# Minibinder design against a DUF6984 domain-containing protein

The target is a DUF6984 domain-containing protein from Paraburkholderia.

Target sequence: MWLARRRPPMLNAVDPRADISMLRCLTDGEASFIRAVADKLNSAQRVQLLSDLTLARAEEILNDASLIRFHLAGYERGDDHGQHTYPIEGQLNDSDGTPVHVLLFADLADKLYELEFLRWGDGPLQAPDWASLKLIEGPRHEGQGDIARSRD

Starting binder: MIEFKLLNDDDITVTIEPIEDGLVRVEIKSPNGTLQISFNIDSDEEKLRRVLEIGKFEFEILKQ

A model of the two together, with the target as the first chain:
């Protein structure tokens, strides 16, 4: 029986949004990656992402820090939101040489949302070697088309 | 809820563990390696597609 236990409506990790002051600043690696992504975007998207970066604090969702959720000062995300990748991605090595793919996500309002490390090996993420980072192009729609702009 | 199938490998094990409201951790263990990804089961179809493409899995997403 999978039936979830009732979830008490208590203050379990309930609202990192409500207490952004408890969140850490971004590391140099995180910030440098985001800036590198921004440098590859068109001017409007670059300005937006760099602005988001200045407001961002990081919540580590998983113990190995493989999923990072950003909280932007002064911005409240909606309750029902999806996400999509930025079209620039990273590849790097973990400290043990295991390949890691790095994805950066925006929410449906195109605001910086999450960073995730996809380690291609058993066990948790150890320590990304940012010096080994290579940027690659992820999927883009030709014209980024009417669907992407409808979010505007 | 997002459901998906892997089509191209018989020796794949998928493990799903809840993290928080709607967010799950998925581990896909295959002969070629292990991939872990987190996604929201109700809203993250684009993220799931990208990750499965990166892993070079053949897949079909069944509903959202």

All structures and binding outcomes here come from computation rather than experiment.

## The binder's strands and the loop before the helix

The first candidate combines R25M and I37N, and it is predicted to bind worse than the starting design. Binder Arg25 rests against target Leu62, hydrogen-bonds to Ser66 and forms a salt bridge with Glu116, while binder Ile37 grazes target Glu116 and Leu118. Losing the charge or adding polarity near a leucine could each be costly, but the candidate cannot be placed reliably on the target.

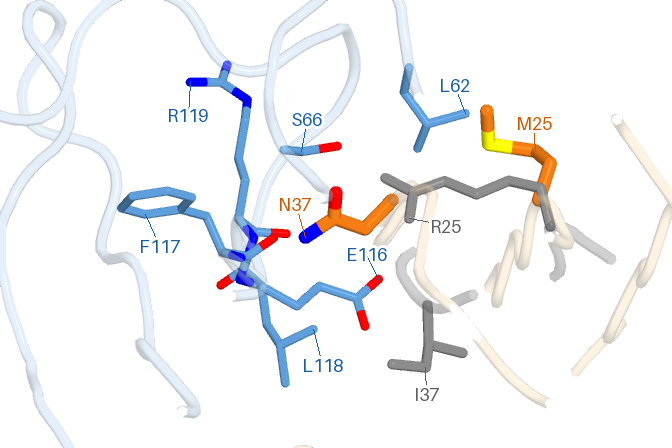
R25M and I37N laid onto the earlier pose, with old side chains gray, new ones orange and target residues, including Leu62, Glu116 and Leu118, blue. Only one of the repeated predictions is pictured each time, with dashes for its possible hydrogen bonds; only those that persist from model to model count as bonds in the text.

With S43F and D44F in the binder's loop, computed binding goes down. Phe43 lies against target Gly82 and Gln83 instead of His81, and Phe44 gives up the aspartate's hydrogen bond to target Gln83 without finding a steady partner. The binder shifts: its Arg50 reaches target Leu103, but its Ile19, Glu20 and Arg25 lose contacts with target Leu62, Arg69 and Ser66, respectively.

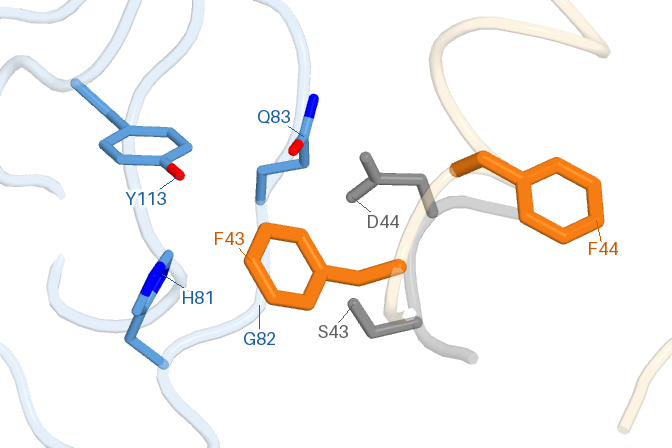
S43F and D44F beside target His81, Gly82 and Gln83.

T34W, on the fourth strand, is predicted to be harmful. Binder Thr34 pairs backbone to backbone with target Gly121 and hydrogen-bonds to Asp122. The new pose is uncertain, but a bulky indole may fit this close, polar junction poorly.

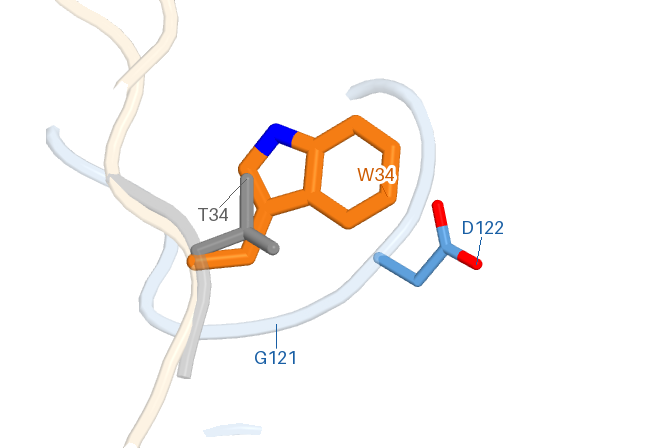
T34W with target Gly121 and Asp122.

## The helix and neighbouring strands

The modelled interface deteriorates sharply with S43E and R50Q. Binder Ser43 touches target His81, and Arg50, on the binder's helix, forms a salt bridge with target Glu89 and leans on Pro139. No dependable pose emerges. Removing a positive charge while adding a negative one may suit the target's acidic residues badly.

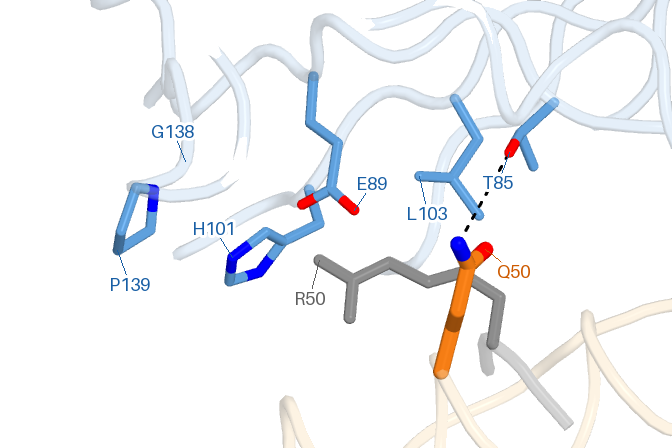
R50Q near target Glu89, His101 and Pro139.

G33P and V51T together make the modelled interaction weaker. Binder Gly33 has no steady partner, whereas Val51 sits against target Leu118. Proline could distort the fourth strand and threonine brings a hydroxyl to a hydrophobic contact, but the pose is unresolved and the two effects cannot be separated.

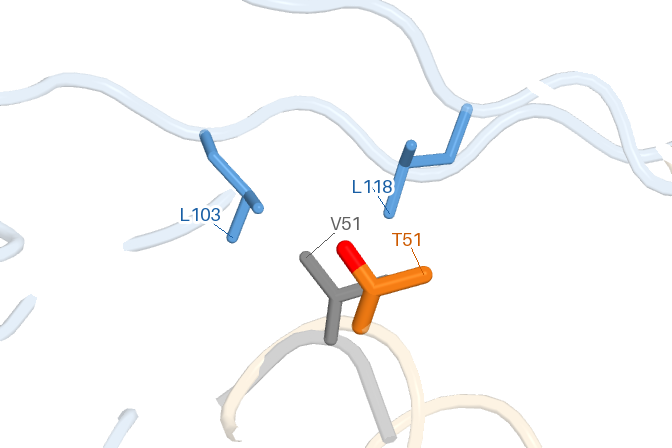
V51T facing target Leu103 and Leu118.

A candidate carrying I37R is predicted to bind far worse. Binder Ile37 only brushes target Glu116 and Leu118, and the arginine's contacts cannot be established. A long, charged side chain may be hard to accommodate here despite the nearby glutamate.

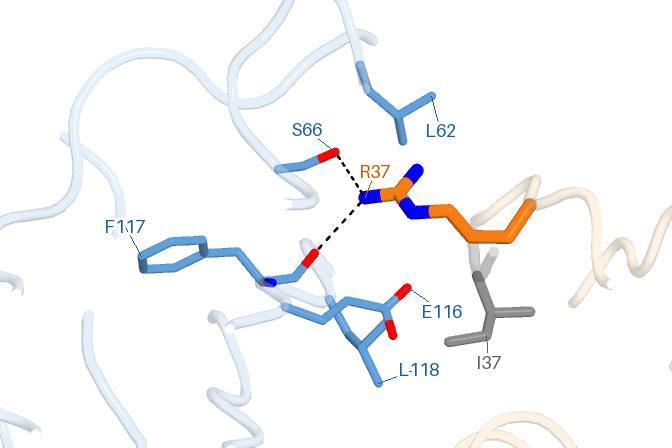
I37R with target Glu116, Phe117 and Leu118.

Computed binding falls with I54F. On the binder's helix, Ile54 nestles among target His101, Leu103 and Trp120. The model does not settle on a new pose, but since phenylalanine is also hydrophobic, size or shape is the likelier problem.

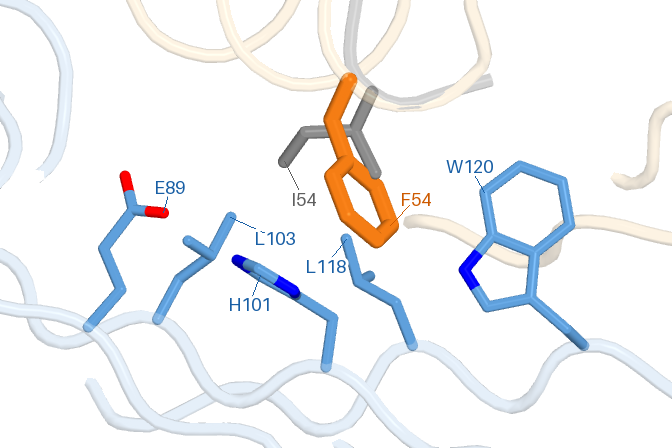
I54F among target His101, Leu103 and Trp120.

When I54F is paired with G55W, the modelled interaction becomes much weaker than in the best design so far. Binder Gly55 lies just within reach of target Trp120. A second large ring probably compounds crowding there, though no reliable structure confirms it.

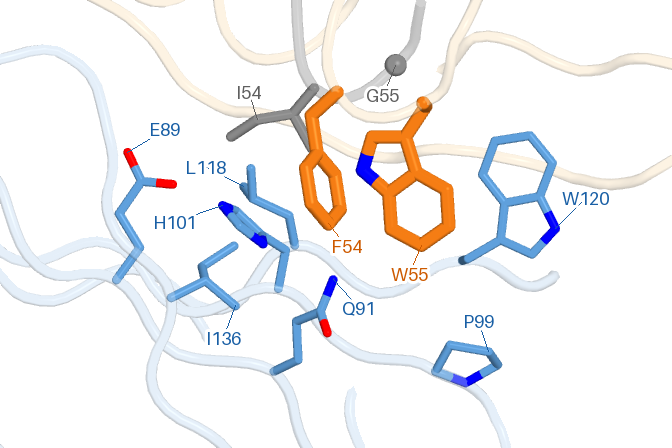
I54F and G55W near target His101, Leu118 and Trp120.

The replacement R50K is predicted to be harmful. Lysine keeps the charge that binder Arg50 offers target Glu89, yet the binder's placement becomes uncertain. The salt bridge and the contact with target Pro139 may depend on arginine's reach and flat guanidinium group.

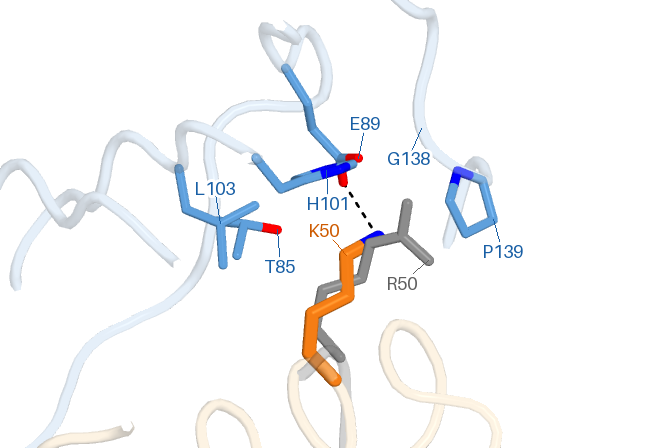
R50K beside target Glu89 and Pro139.

With L23W on the third strand, the modelled interface deteriorates. Binder Leu23 skims target Ile61, Leu67 and Arg69. Tryptophan yields no trustworthy pose and may need more room than this site offers. The starting binder remains the best design so far.

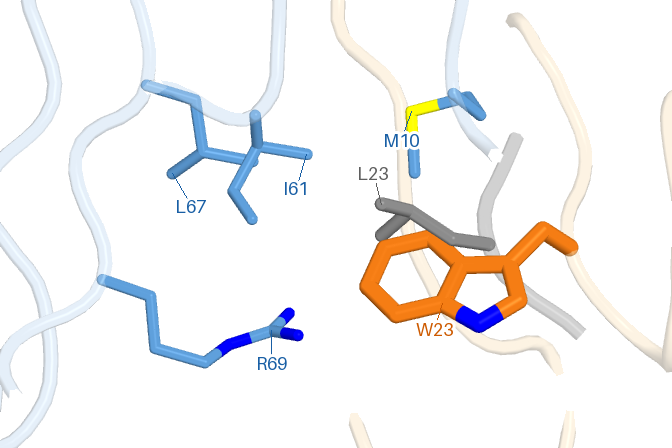
L23W near target Ile61, Leu67 and Arg69.

With V51I on the helix, the modelled interface improves. Isoleucine keeps valine's contact with target Leu118, and the pose shifts so that binder Ile54 also reaches that leucine. The extra carbon plausibly fills out the hydrophobic contact. V51I is carried forward.

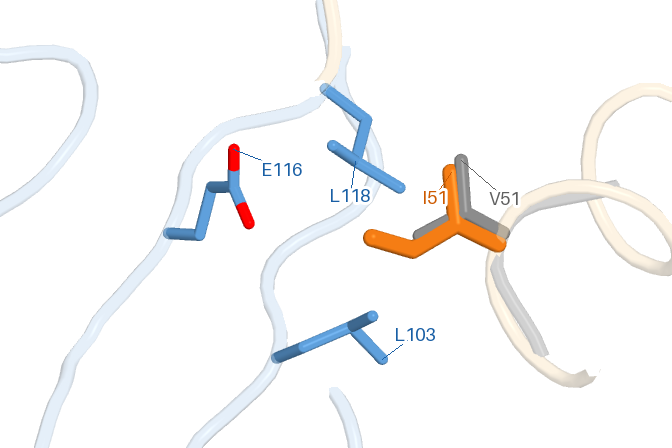
V51I with target Leu103, Glu116 and Leu118, the old binder laid onto the new pose.

R25H lowers computed binding. In the best design so far, binder Arg25 touches target Leu62 and now forms its salt bridge with Asp64. Histidine keeps only the leucine contact as the pose moves, probably because it is shorter and mostly uncharged.

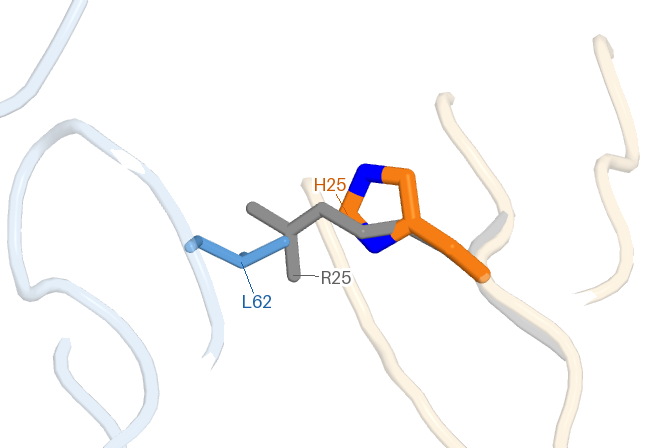
R25H beside target Leu62, the old binder laid onto the new pose.

The candidate with I2L and F39Y is predicted to bind better. Neither binder position, on the first and fourth strands, steadily touches the target before or after. Binder Ser43 even loses a hydrogen bond to the backbone of target His81, and binder Lys47 its salt bridge with target Glu114, so the contacts do not explain the gain. Both replacements are kept, their separate effects unknown.

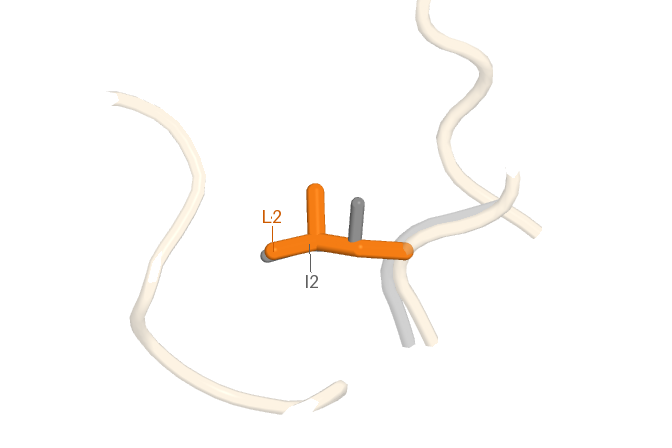
I2L, the old binder laid onto the new pose, with no target residue close enough to draw.

D42G with R50S sends computed binding down steeply and leaves the pose undetermined. Asp42, in the binder's loop, has no steady target contact, while binder Arg50 still engages target Glu89 and Pro139. The other replacements at position 50 make the lost arginine a likely cause, although glycine could also loosen the loop.

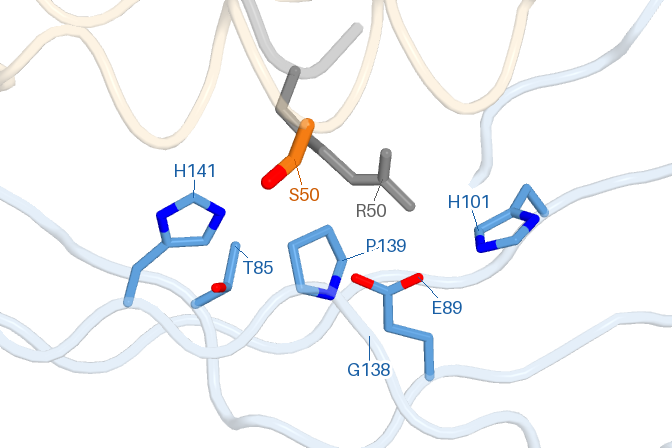
R50S near target Glu89, Pro139 and His141.

I37F makes the modelled interaction much stronger. Like isoleucine, binder Phe37 only grazes target Glu116 and Leu118. Elsewhere, binder Lys47 regains its salt bridge with target Glu114, binder Ile51 reaches target Leu103, and binder Ile54 leaves target Leu118. The ring may act indirectly by adjusting how strand and helix sit together, a hydrophobic role that asparagine and arginine would fill poorly. I37F joins the best design so far.

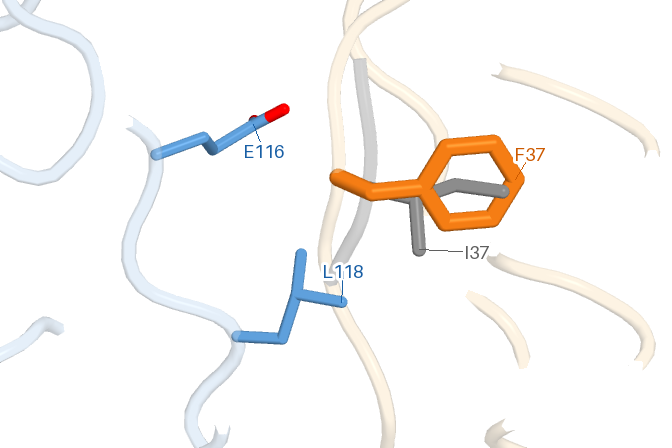
I37F beside target Glu116 and Leu118.

## The loops and the contacts around the target's strands

S43H leaves computed binding about the same. Where serine simply touches target His81, binder His43 also hydrogen-bonds to its backbone and meets target Gly82, while binder Ile54 gains contact with target Trp120. The added contacts bring no clear predicted benefit, and serine stays.

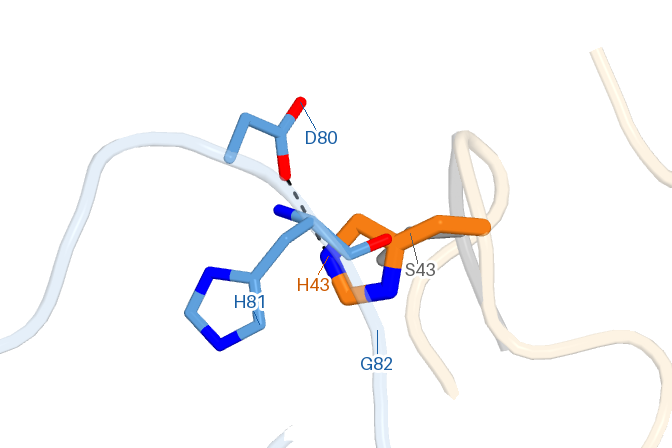
S43H with target Asp80, His81 and Gly82.

Combining L23F with I51V weakens the modelled interaction. Binder Phe23 presses against target Arg69 and His81, where leucine makes only glancing contacts, and binder Glu46 gains a hydrogen bond to the backbone of target Thr85. However, binder Val51 loses target Leu103, and the salt bridge from binder Lys47 to target Glu114 disappears.

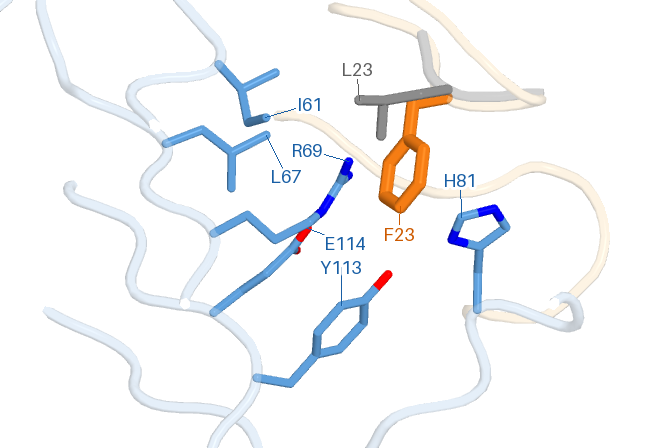
L23F near target Leu67, Arg69 and His81.

D9G is predicted to be harmless, with no clear gain, and is not kept. This binder loop position has no steady target contact with either residue. Binder Lys47 again loses target Glu114, suggesting that this salt bridge is dispensable.

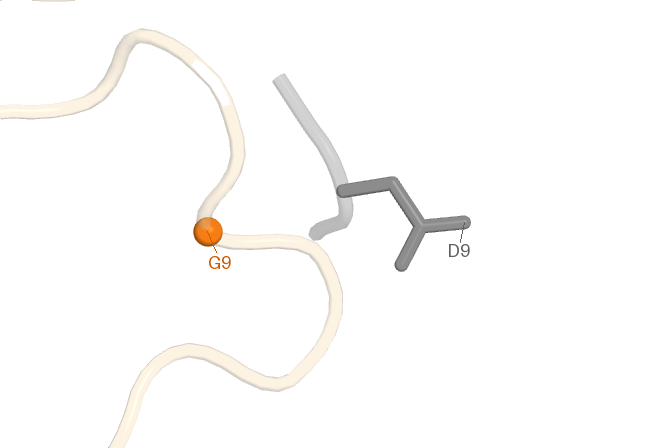
D9G, the old binder laid onto the new pose, with no target residue near enough to show.

With I51V alone, computed binding is essentially unchanged, and isoleucine stays. Binder Val51 keeps target Leu118 but loses Leu103, and binder Lys47 parts from target Glu114. This points to L23F as the likely liability in the earlier pair, and suggests that isoleucine's advantage depends on the surrounding binder residues.

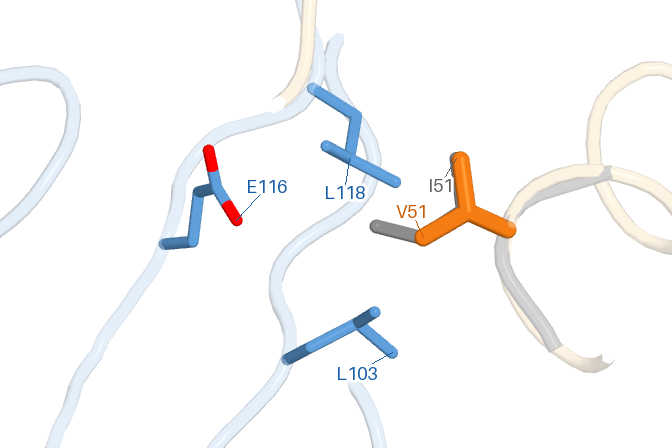
I51V facing target Leu103, Glu116 and Leu118.

## The whole interface

The best design overall carries I2L, I37F, F39Y and V51I. Its interface is modelled with confidence, and it is predicted to bind far better than the start.

Final binder: MLEFKLLNDDDITVTIEPIEDGLVRVEIKSPNGTLQFSYNIDSDEEKLRRILEIGKFEFEILKQ

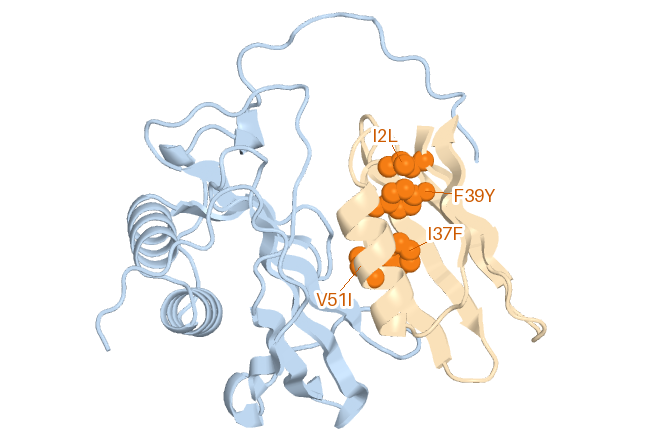
The final complex, with the target pale blue, the binder pale orange and side chains that differ from the start as orange spheres.

The predictions favor a hydrophobic centre, with binder Leu35, Ile51 and Ile54 covering target His101, Leu103, Leu118 and Trp120. Isoleucine is preferred to phenylalanine at binder position 54, and either isoleucine or valine serves at 51 in the final design. Phenylalanine at 37 gives the largest predicted gain despite little direct contact, while Leu2 and Tyr39 are supported only as a pair.

Around that centre, the models favor arginine at binder positions 25 and 50, facing target Glu116 and Glu89, and threonine at 34 beside target Gly121 and Asp122. Binder Glu20, Ser38 and Lys47 also make polar contacts, though none is tested by replacement. Serine or histidine suits binder position 43, next to an Asp44 that hydrogen-bonds to target Gln83.

The predictions argue against giving up either arginine, making binder position 37 polar or charged, putting phenylalanines at both 43 and 44, or placing large rings at 23, 34 or 54, especially alongside another at 55.